# Nanobody replacements against an MPN domain-containing protein

An arginine on one of the target's helices lay beside a stretch of strand, and the starting nanobody's CDR3 loop touched both. The target was an MPN domain-containing protein from Erythrobacteraceae, possibly just one domain of it. No binding was measured: every structure and effect described here came from a structure prediction model.

Target sequence: MLAPLSAEPLDLAERLLERFGSIGALIDVSEAELRQCAHPGERWVDVFLAIRQLLRDGIREQVLRTPLGKDRKGMERYLLETMGCLRRERMIAIMADRAGFVISEEIVAEGGEGEIQVSPRALFGRALSLDARRMLIAHNHPSGSAEPSASDISQTRDLVSQAERLGVLVDDHLVVGRREVVSMRERGLM

Starting nanobody: QVQLVESGGGSVQAGGSLRLSCAASGYTSSIYGMGWFRQAPGKEREGVAALNTDDGNTYYADSVKGRFTVSLDNAKNTVYLQMNSLKPEDTALYYCAALRGWPRDYLETRFYMYWGQGTQVTVSA

Backbone model:
């Protein structure tokens, strides 16, 4: 016997539409807000969150199968979904071979508010041990702003310079806000 | 810093079972991959079983599929390896390992950043 998402499916649909305006808006709703809409004993929030996580995992798998640079919009959606709402700064590096095929996605730094500090020795040590020849770096701002800081710009330029000496291409540095992604390469900041 | 401590190794006859445990401590909030590796004398360390702690997907070497099960207890920050139908070929030093990220292959040693000291498993004929 399969448990229903709700004992009252029409009532649930009405509550969600009234609160959030559309079904599509549910993708961006926080867990806390979803739980505020649930009556005691309803299990739909846990099921919905599991489905959303499964979709995000599927998107990660597809992004990792696509060579770097071949689907920028797909990469930006992925980064918004996985990093746009983080409460702490996180920097990742997507490591790839010379042809752009992804080897791994690694978390290379995490911090509180303010500056994120990446160890170039650790970053390039990982890249060399994985035989990575390209990387895409990205970090979020917990504020929700995708605007690069002066520190972001300075650190990125230093990383690109060091990568060149090691034969590693930094394809881009993407700054991830709540609803947008800014390319530092497109802005001429690297 | 993440510390990994394995336990549960020992000696058993072929056909028997053992359960390994790996307790993780320290800064574990961004550990998204954990796994079990083994090294027999004179051989290279090889992947046995691993899991993605984010989505729960599991990965197994062909030589252990159907016999070994990896699982995670989030409340205890502990990864388990249930080893059934053990064979003499399973004799090795078993290591727990962890990583911060999502690798292309969860069974390759090069992706793992943190390692335990290992626990010995010996299977007699």
């Amino acid at each position: 016997m399969l448990a229903p998402l709700s004992a009252e499916p029409l009532d649930l649909a009405e509550r969600l539409l009234e609160r959030f305006g559309s079904i599509g808006a549910l993708i961006d709703v926080s867990e806390a807000e979803l739980r505020q809409c649930a009556h005691p004993g309803e299990r739909w929030v846990d099921v919905f969150l599991a489905i959303r996580q499964l979709l995000r995992d599927g998107i990660r798998e597809q992004v990792l199968r696509t060579p770097l640079g071949k689907d920028r919009k797909g990469m930006e959606r992925y980064l918004l979904e996985t990093m746009g709402c983080l409460r702490r700064e996180r920097m990742i590096a997507i490591m790839a071979d010379r042809a752009g095929f992804v080897i791994s996605e690694e978390i290379v730094a995490e911090g509180g508010e303010g500056e994120i500090q990446v160890s170039p020795r650790a970053l390039f040590g990982r890249a060399l041990s994985l035989d990575a020849r390209r990387m895409l770096i990205a970090h979020n701002h917990p504020s929700g702003s995708a605007e690069p800081s002066a520190s972001d710009i300075s650190q990125t330029r230093d990383l690109v310079s060091q990568a060149e000496r090691l034969g590693v291409l930094v394809d881009d540095h993407l700054v991830v806000g709540r609803r947008e992604v800014v390319s530092m390469r497109e802005r001429g900041l690297m | 810093q993440v510390q990994l401590v394995e336990s549960g190794g020992g000696s058993v006859q072929a056909g028997g079972s053992l359960r390994l445990s790996c307790a993780a401590s320290g800064y574990t909030s961004s550990i998204y991959g954990m796994g079990w590796f083994r090294q027999a004398p004179g051989k290279e360390r090889e992947g046995v079983a691993a899991l993605n702690t984010d989505d729960g997907n599991t990965y197994y070497a062909d030589s252990v599929k159907g016999r070994f099960t990896v699982s995670l207890d989030n409340a205890k920050n502990t990864v388990y390896l249930q080893m059934n139908s053990l064979k003499p070929e399973d004799t090795a030093l078993y290591y727990c390992a962890a990583l911060r990220g999502w690798p292309r292959d969860y069974l390759e040693t090069r992706f793992y950043m943190y390692w335990g000291q290992g626990t010995q498993v010996t299977v007699s004929a």

Numbering runs sequentially along each chain and follows no antibody scheme. At each step, a script made one replacement in the incumbent, meaning the best binder so far.

## 1. P103Y

The P103Y variant, altered in CDR3, was predicted to bind far more weakly than the incumbent, then the starting design. The proline had only grazed target I103 and S104, and with tyrosine the model could not place the binder reliably. Such light contact did not explain the loss, but proline restricts its backbone and may have held the loop in shape.

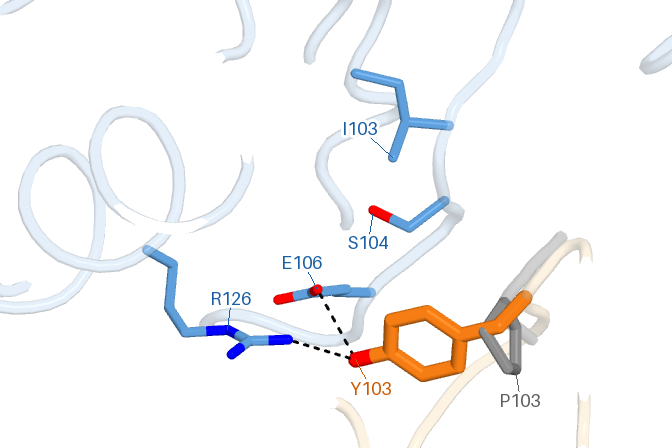
P103Y near target I103, S104, E106 and R126, with the old side chain in gray, the new one in orange and target residues in blue. Dashes in these pictures mark polar contacts in a single prediction; only those that persist from model to model count as bonds in the text.

## 2. Y32W

Y32W in CDR1 was expected to lower affinity sharply. The tyrosine had hydrogen-bonded to target R90 and packed against target I107, whereas the variant gave no dependable complex. Tryptophan is larger and lacks the hydroxyl, so it may have fitted this spot poorly.

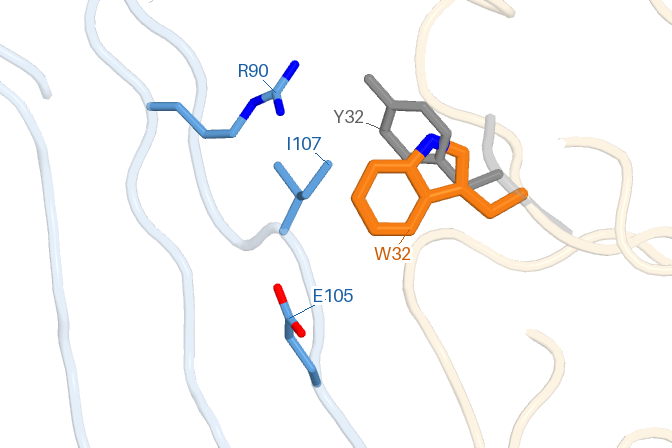
Y32W with target R90, E105 and I107.

## 3. F111W

F111W in CDR3 sent predicted binding far below the incumbent's. The phenylalanine had rested on target I103, S104 and L130, while its backbone hydrogen-bonded to target R126. With tryptophan, the binding geometry became uncertain. The double ring was plausibly too bulky for the space between strand and helix.

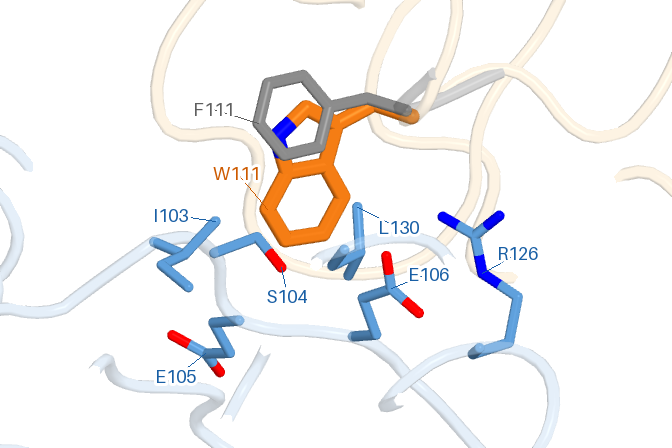
F111W, overlaid on the earlier design's pose, with target I103, S104, E105, E106, R126 and L130.

## 4. R110T

In this model, R110T in CDR3 appeared to leave the binder much worse at binding. The arginine had packed on target L130 and hydrogen-bonded to that residue's backbone, while its own backbone bonded to target R126. The threonine variant found no convincing position. Arginine offers a long nonpolar stem and a hydrogen-bonding tip, and threonine was probably too short to supply either at that distance.

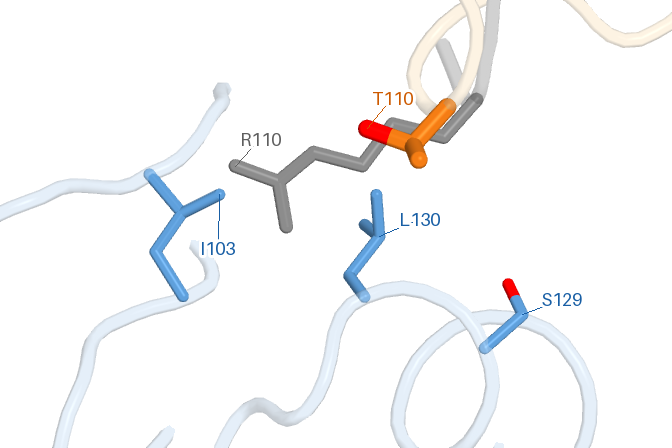
R110T with target I103, S129 and L130.

## 5. P103M

With P103M, the binder likely ranked far below the incumbent. The proline's faint contact with target I103 and S104 again gave way to an unresolved arrangement. A flexible nonpolar side chain had now fared as poorly as an aromatic one, suggesting that proline's hold on CDR3 mattered more than what it touched.

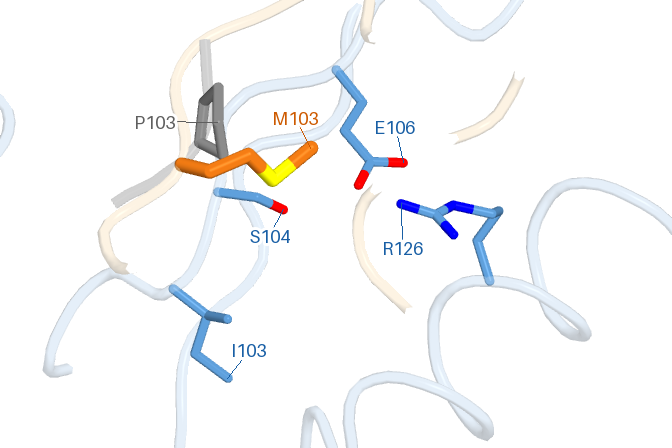
P103M with target I103, S104, E106 and R126.

## 6. W102L

Following W102L in CDR3, the target was predicted to be bound far less well than by the incumbent. The tryptophan had lain against target R60, E105 and I107, and its backbone had paired with that of E105. The leucine variant could not be docked with confidence. A broad ring can cover both an isoleucine and the nonpolar stems of charged residues, and leucine probably covered too little.

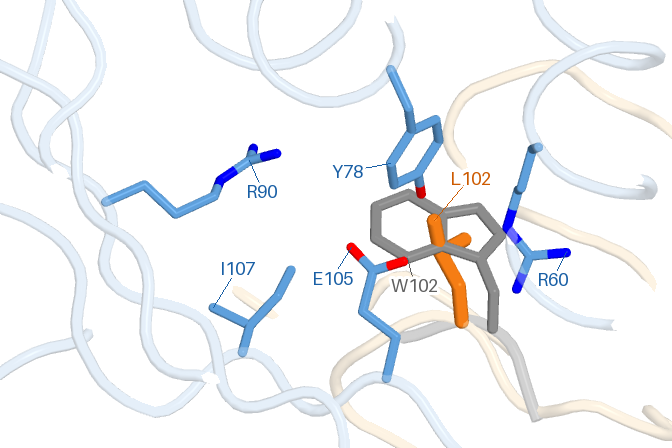
W102L with target R60, Y78, R90, E105 and I107.

## 7. F111Y

The F111Y variant's computed binding was much weaker than the incumbent's. Where phenylalanine had packed on target I103, S104 and L130, tyrosine yielded no trustworthy interface. The only addition was a hydroxyl, so the site seemed intolerant of extra length, extra polarity or both.

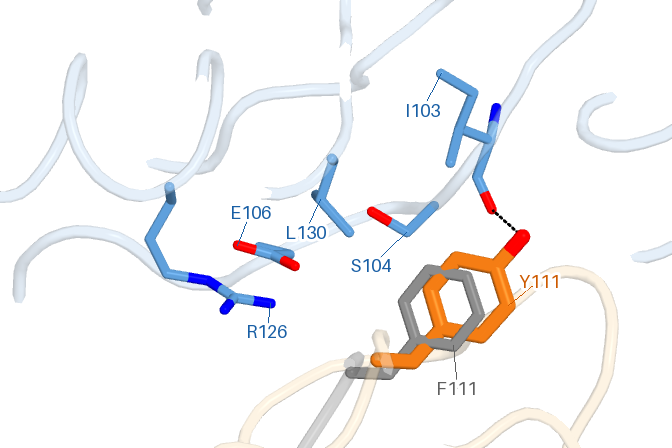
F111Y with target I103, S104, E106, R126 and L130.

## 8. F111D

F111D was expected to reduce affinity severely. The model settled on no clear arrangement to succeed the ring's packing on target I103, S104 and L130. Aspartate is small, so crowding was an unlikely cause. More plausibly, a charge was costly against the nonpolar L130, with the acidic target E106 also nearby.

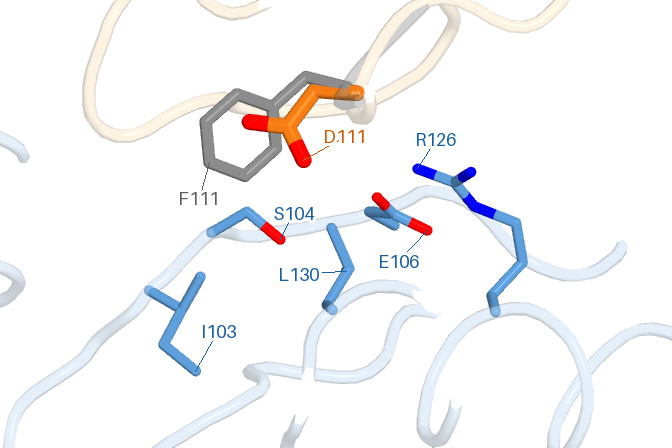
F111D, superimposed on the earlier design's pose, with target I103, S104, E106, R126 and L130.

## 9. G101Y

G101Y in CDR3 put modelled binding far below the incumbent's. The glycine had just brushed target E105 and E106, and the variant's placement was unreliable. This position lay between binder R100 and W102, both paired to the target strand through their backbones. A large ring may have obstructed that close approach, or the loop may have needed glycine's conformational freedom.

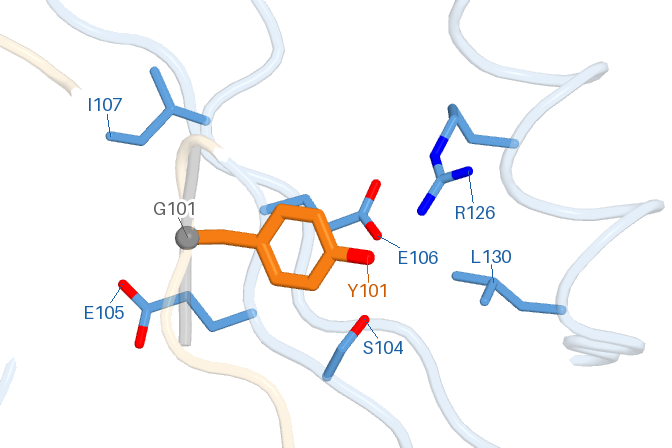
G101Y, set onto the earlier design's pose, with target S104, E105, E106, I107, R126 and L130.

## 10. F111V

In this model, F111V appeared to make the binder far better at binding. Valine kept the backbone hydrogen bond to target R126 and the packing on target L130, but gave up the ring's contact with target I103 and S104. Elsewhere, binder S30 gained a hydrogen bond to target R90, and binder D54 lost its salt bridge with target R60.

These contacts alone did not account for so large a gain. Together with the tryptophan, tyrosine and aspartate results, it suggested that the position suited a compact nonpolar side chain, perhaps because that let CDR3 settle more easily against the target. The F111V design became the incumbent.

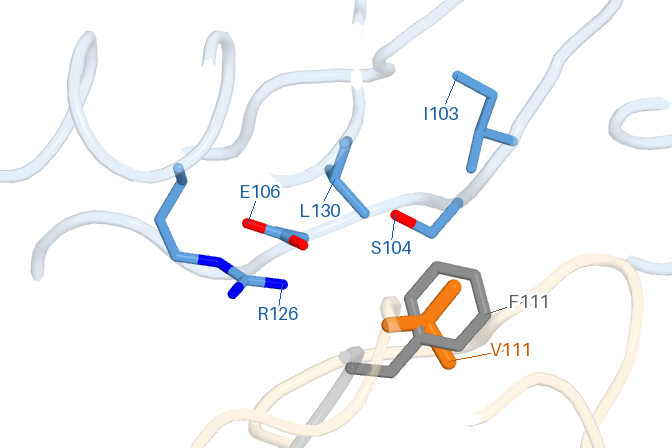
F111V with target I103, S104, E106, R126 and L130.

## 11. M113D

With M113D in CDR3, the binder likely fell far below the new incumbent. Methionine had packed against target E106 and R126, and the aspartate variant had no well-defined bound position. Pairing with R126 might have seemed possible, but aspartate shortened the side chain and brought a negative charge toward E106. Nonpolar contact with the stems of these residues appeared to serve better.

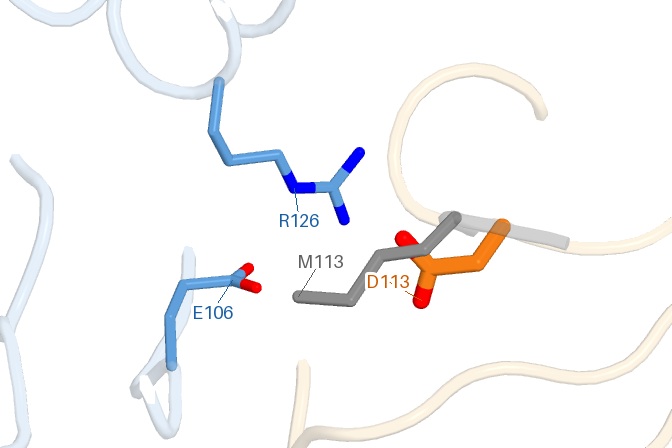
M113D with target E106 and R126.

## 12. Y112Q

Following Y112Q in CDR3, the target was expected to be bound much less well. The tyrosine had made only glancing contact with target R126, yet glutamine left the complex in doubt. The contacts offered little explanation. The ring may have supported the loop's own fold.

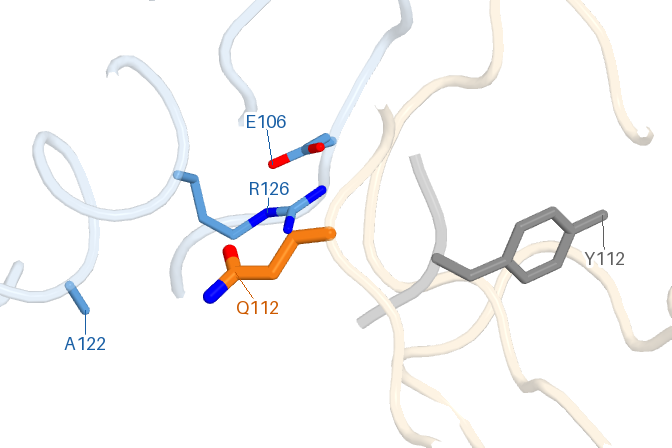
Y112Q, overlaid on the earlier design's pose, with target E106, A122 and R126.

## 13. R100V

The R100V variant, also altered in CDR3, was predicted to bind far more weakly than the incumbent. The arginine's link to the target had been a backbone-to-backbone hydrogen bond with I107. Valine could in principle make the same bond, but no credible complex emerged. Its branching close to the backbone may have disturbed the pairing, or the arginine may have helped organize the binder itself.

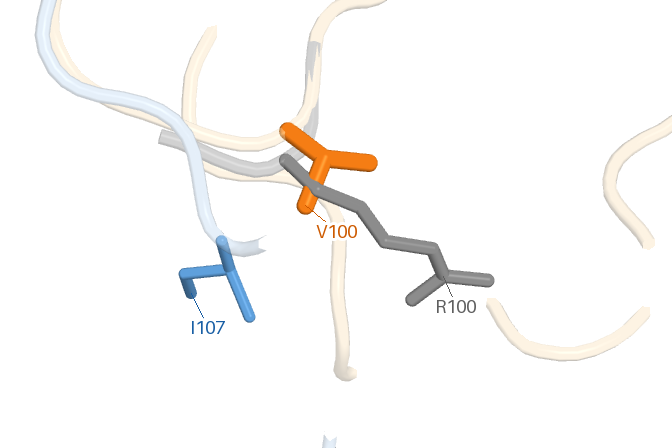
R100V with target I107.

## 14. Y32M

Y32M was expected to lower affinity, though less drastically than Y32W had in the starting design. In the incumbent, the tyrosine packed on target I107 without its earlier bond to R90, and methionine kept that packing.

Elsewhere, binder D55 gained packing on target Q53, and the backbone of binder R110 gained a hydrogen bond to target R126. Hydrogen bonds from binder S30 to target R90 and from binder D54 to target Q53 disappeared, as did D54's unfavorable closeness to target D57. With such mixed changes, no single cause stood out. Tyrosine's particular size and shape may have seated the neighboring loops better than either alternative.

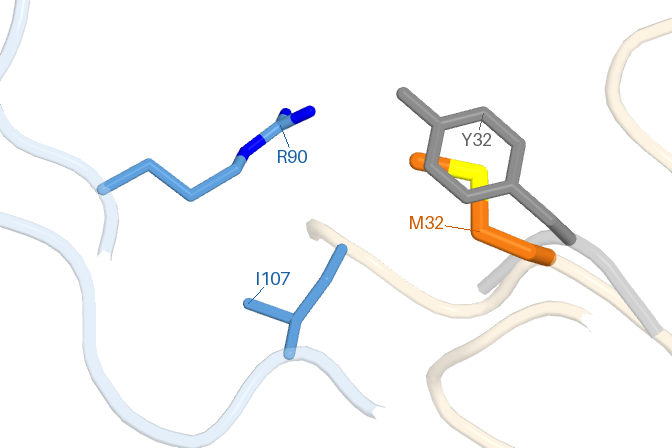
Y32M with target R90 and I107.

## 15. D55N

D55N in CDR2 raised predicted binding above the incumbent's. The aspartate had packed against target D57, placing like charges close together. Asparagine kept the packing and hydrogen-bonded to D57. Its amide has nearly the same shape as a carboxylate but is neutral and can donate a hydrogen bond, so it probably turned a repulsion into an attraction.

Binder S30 lost its hydrogen bond to target R90 here too, suggesting that this bond was dispensable. The design carrying F111V and D55N became the incumbent.

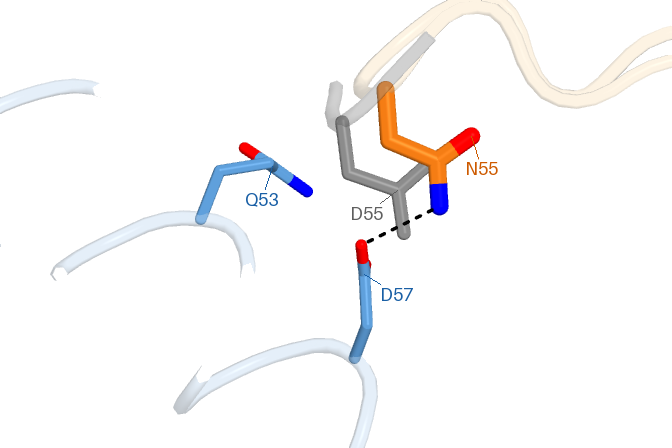
D55N with target Q53 and D57.

## 16. Y27R

In this model, Y27R in CDR1 appeared to leave the binder about as good at binding as before. The tyrosine, hydrogen-bonded to target R88 and E110 in the starting design, by now only skimmed E110. Arginine made no lasting target contact, despite a charge complementary to that glutamate. The position seemed peripheral, and the replacement was not kept.

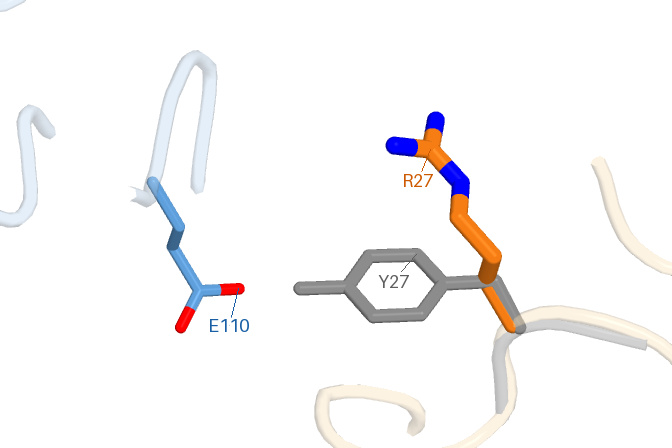
Y27R with target E110.

## 17. D54Y

With D54Y in CDR2, the binder likely ranked far below the incumbent. The aspartate had hydrogen-bonded to target Q53, whereas tyrosine only packed against it. A bulky ring seemed a poor substitute for a short polar group beside this helix, although the lost bond may not have explained the whole drop.

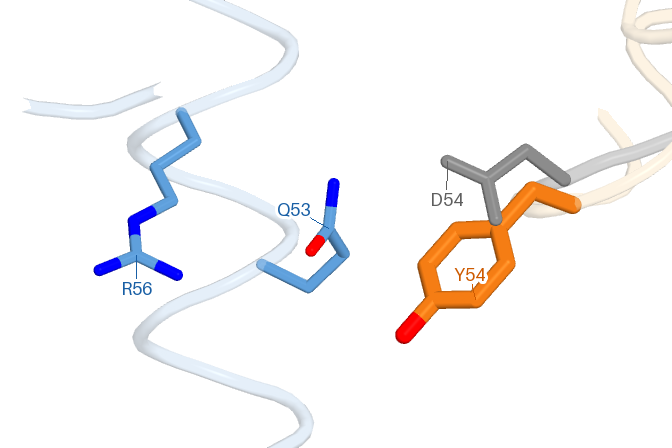
D54Y with target Q53 and R56.

## 18. R104N

Following R104N in CDR3, the target was predicted to be bound about as well as by the incumbent. The arginine had hydrogen-bonded to the backbone of target L64 and packed on target R65 and F101. Asparagine kept the bond to L64, added one to the backbone of target V102, and packed on L64 instead. Both residues paired their own backbone with that of target I103.

The exchanged contacts apparently balanced, and a positive charge seemed unnecessary here. The replacement was not carried forward.

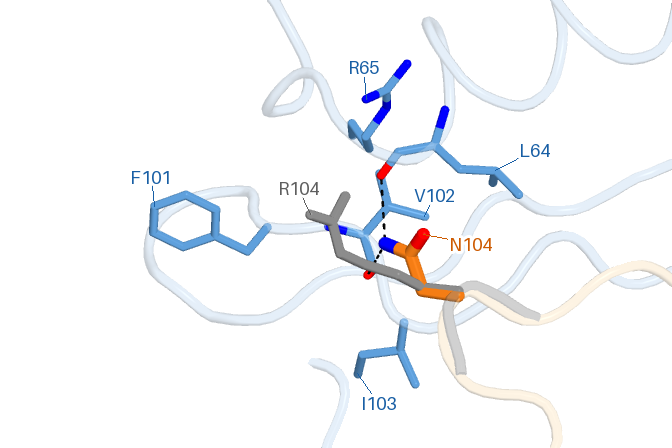
R104N with target L64, R65, F101, V102 and I103.

## The resulting design

The best design overall carried F111V and D55N. It was predicted to bind far better than the starting nanobody, with a confidently modelled interface.

Final nanobody: QVQLVESGGGSVQAGGSLRLSCAASGYTSSIYGMGWFRQAPGKEREGVAALNTDNGNTYYADSVKGRFTVSLDNAKNTVYLQMNSLKPEDTALYYCAALRGWPRDYLETRVYMYWGQGTQVTVSA

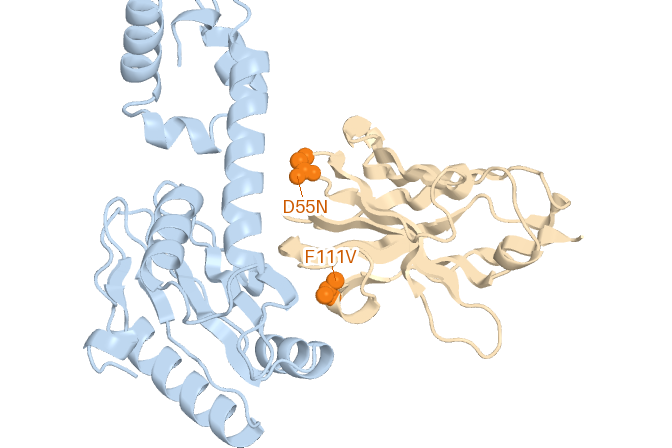
The whole final complex, with the target in pale blue, the binder in pale orange and the side chains that differ from the start as orange spheres.

## What the predictions favored for this target

CDR3 carried most of the interface, with the backbones of binder R100, W102 and R104 pairing with target I107, E105 and I103, respectively. The predictions favored a broad aromatic at binder position 102, covering target R60, E105 and I107. They also favored keeping binder R100, G101, P103 and Y112, whose side chains did little directly but may have shaped the loop.

Around target R126 and L130, the model preferred a small nonpolar residue at binder position 111, flanked by the long side chains of R110 and M113. Aromatic bulk at 111, aspartate at 111 or 113, and threonine at 110 were all disfavored.

In the other loops, the predictions favored binder Y32 against target I107, a short hydrogen-bonding residue at 54 for target Q53, and a neutral donor at 55 facing target D57. Binder positions 27 and 104 each tolerated the one alternative tried. The main things to avoid were an acid pressed against a target acid, large rings at positions suited to small residues, and the assumption that a lightly touching CDR3 residue was free to change.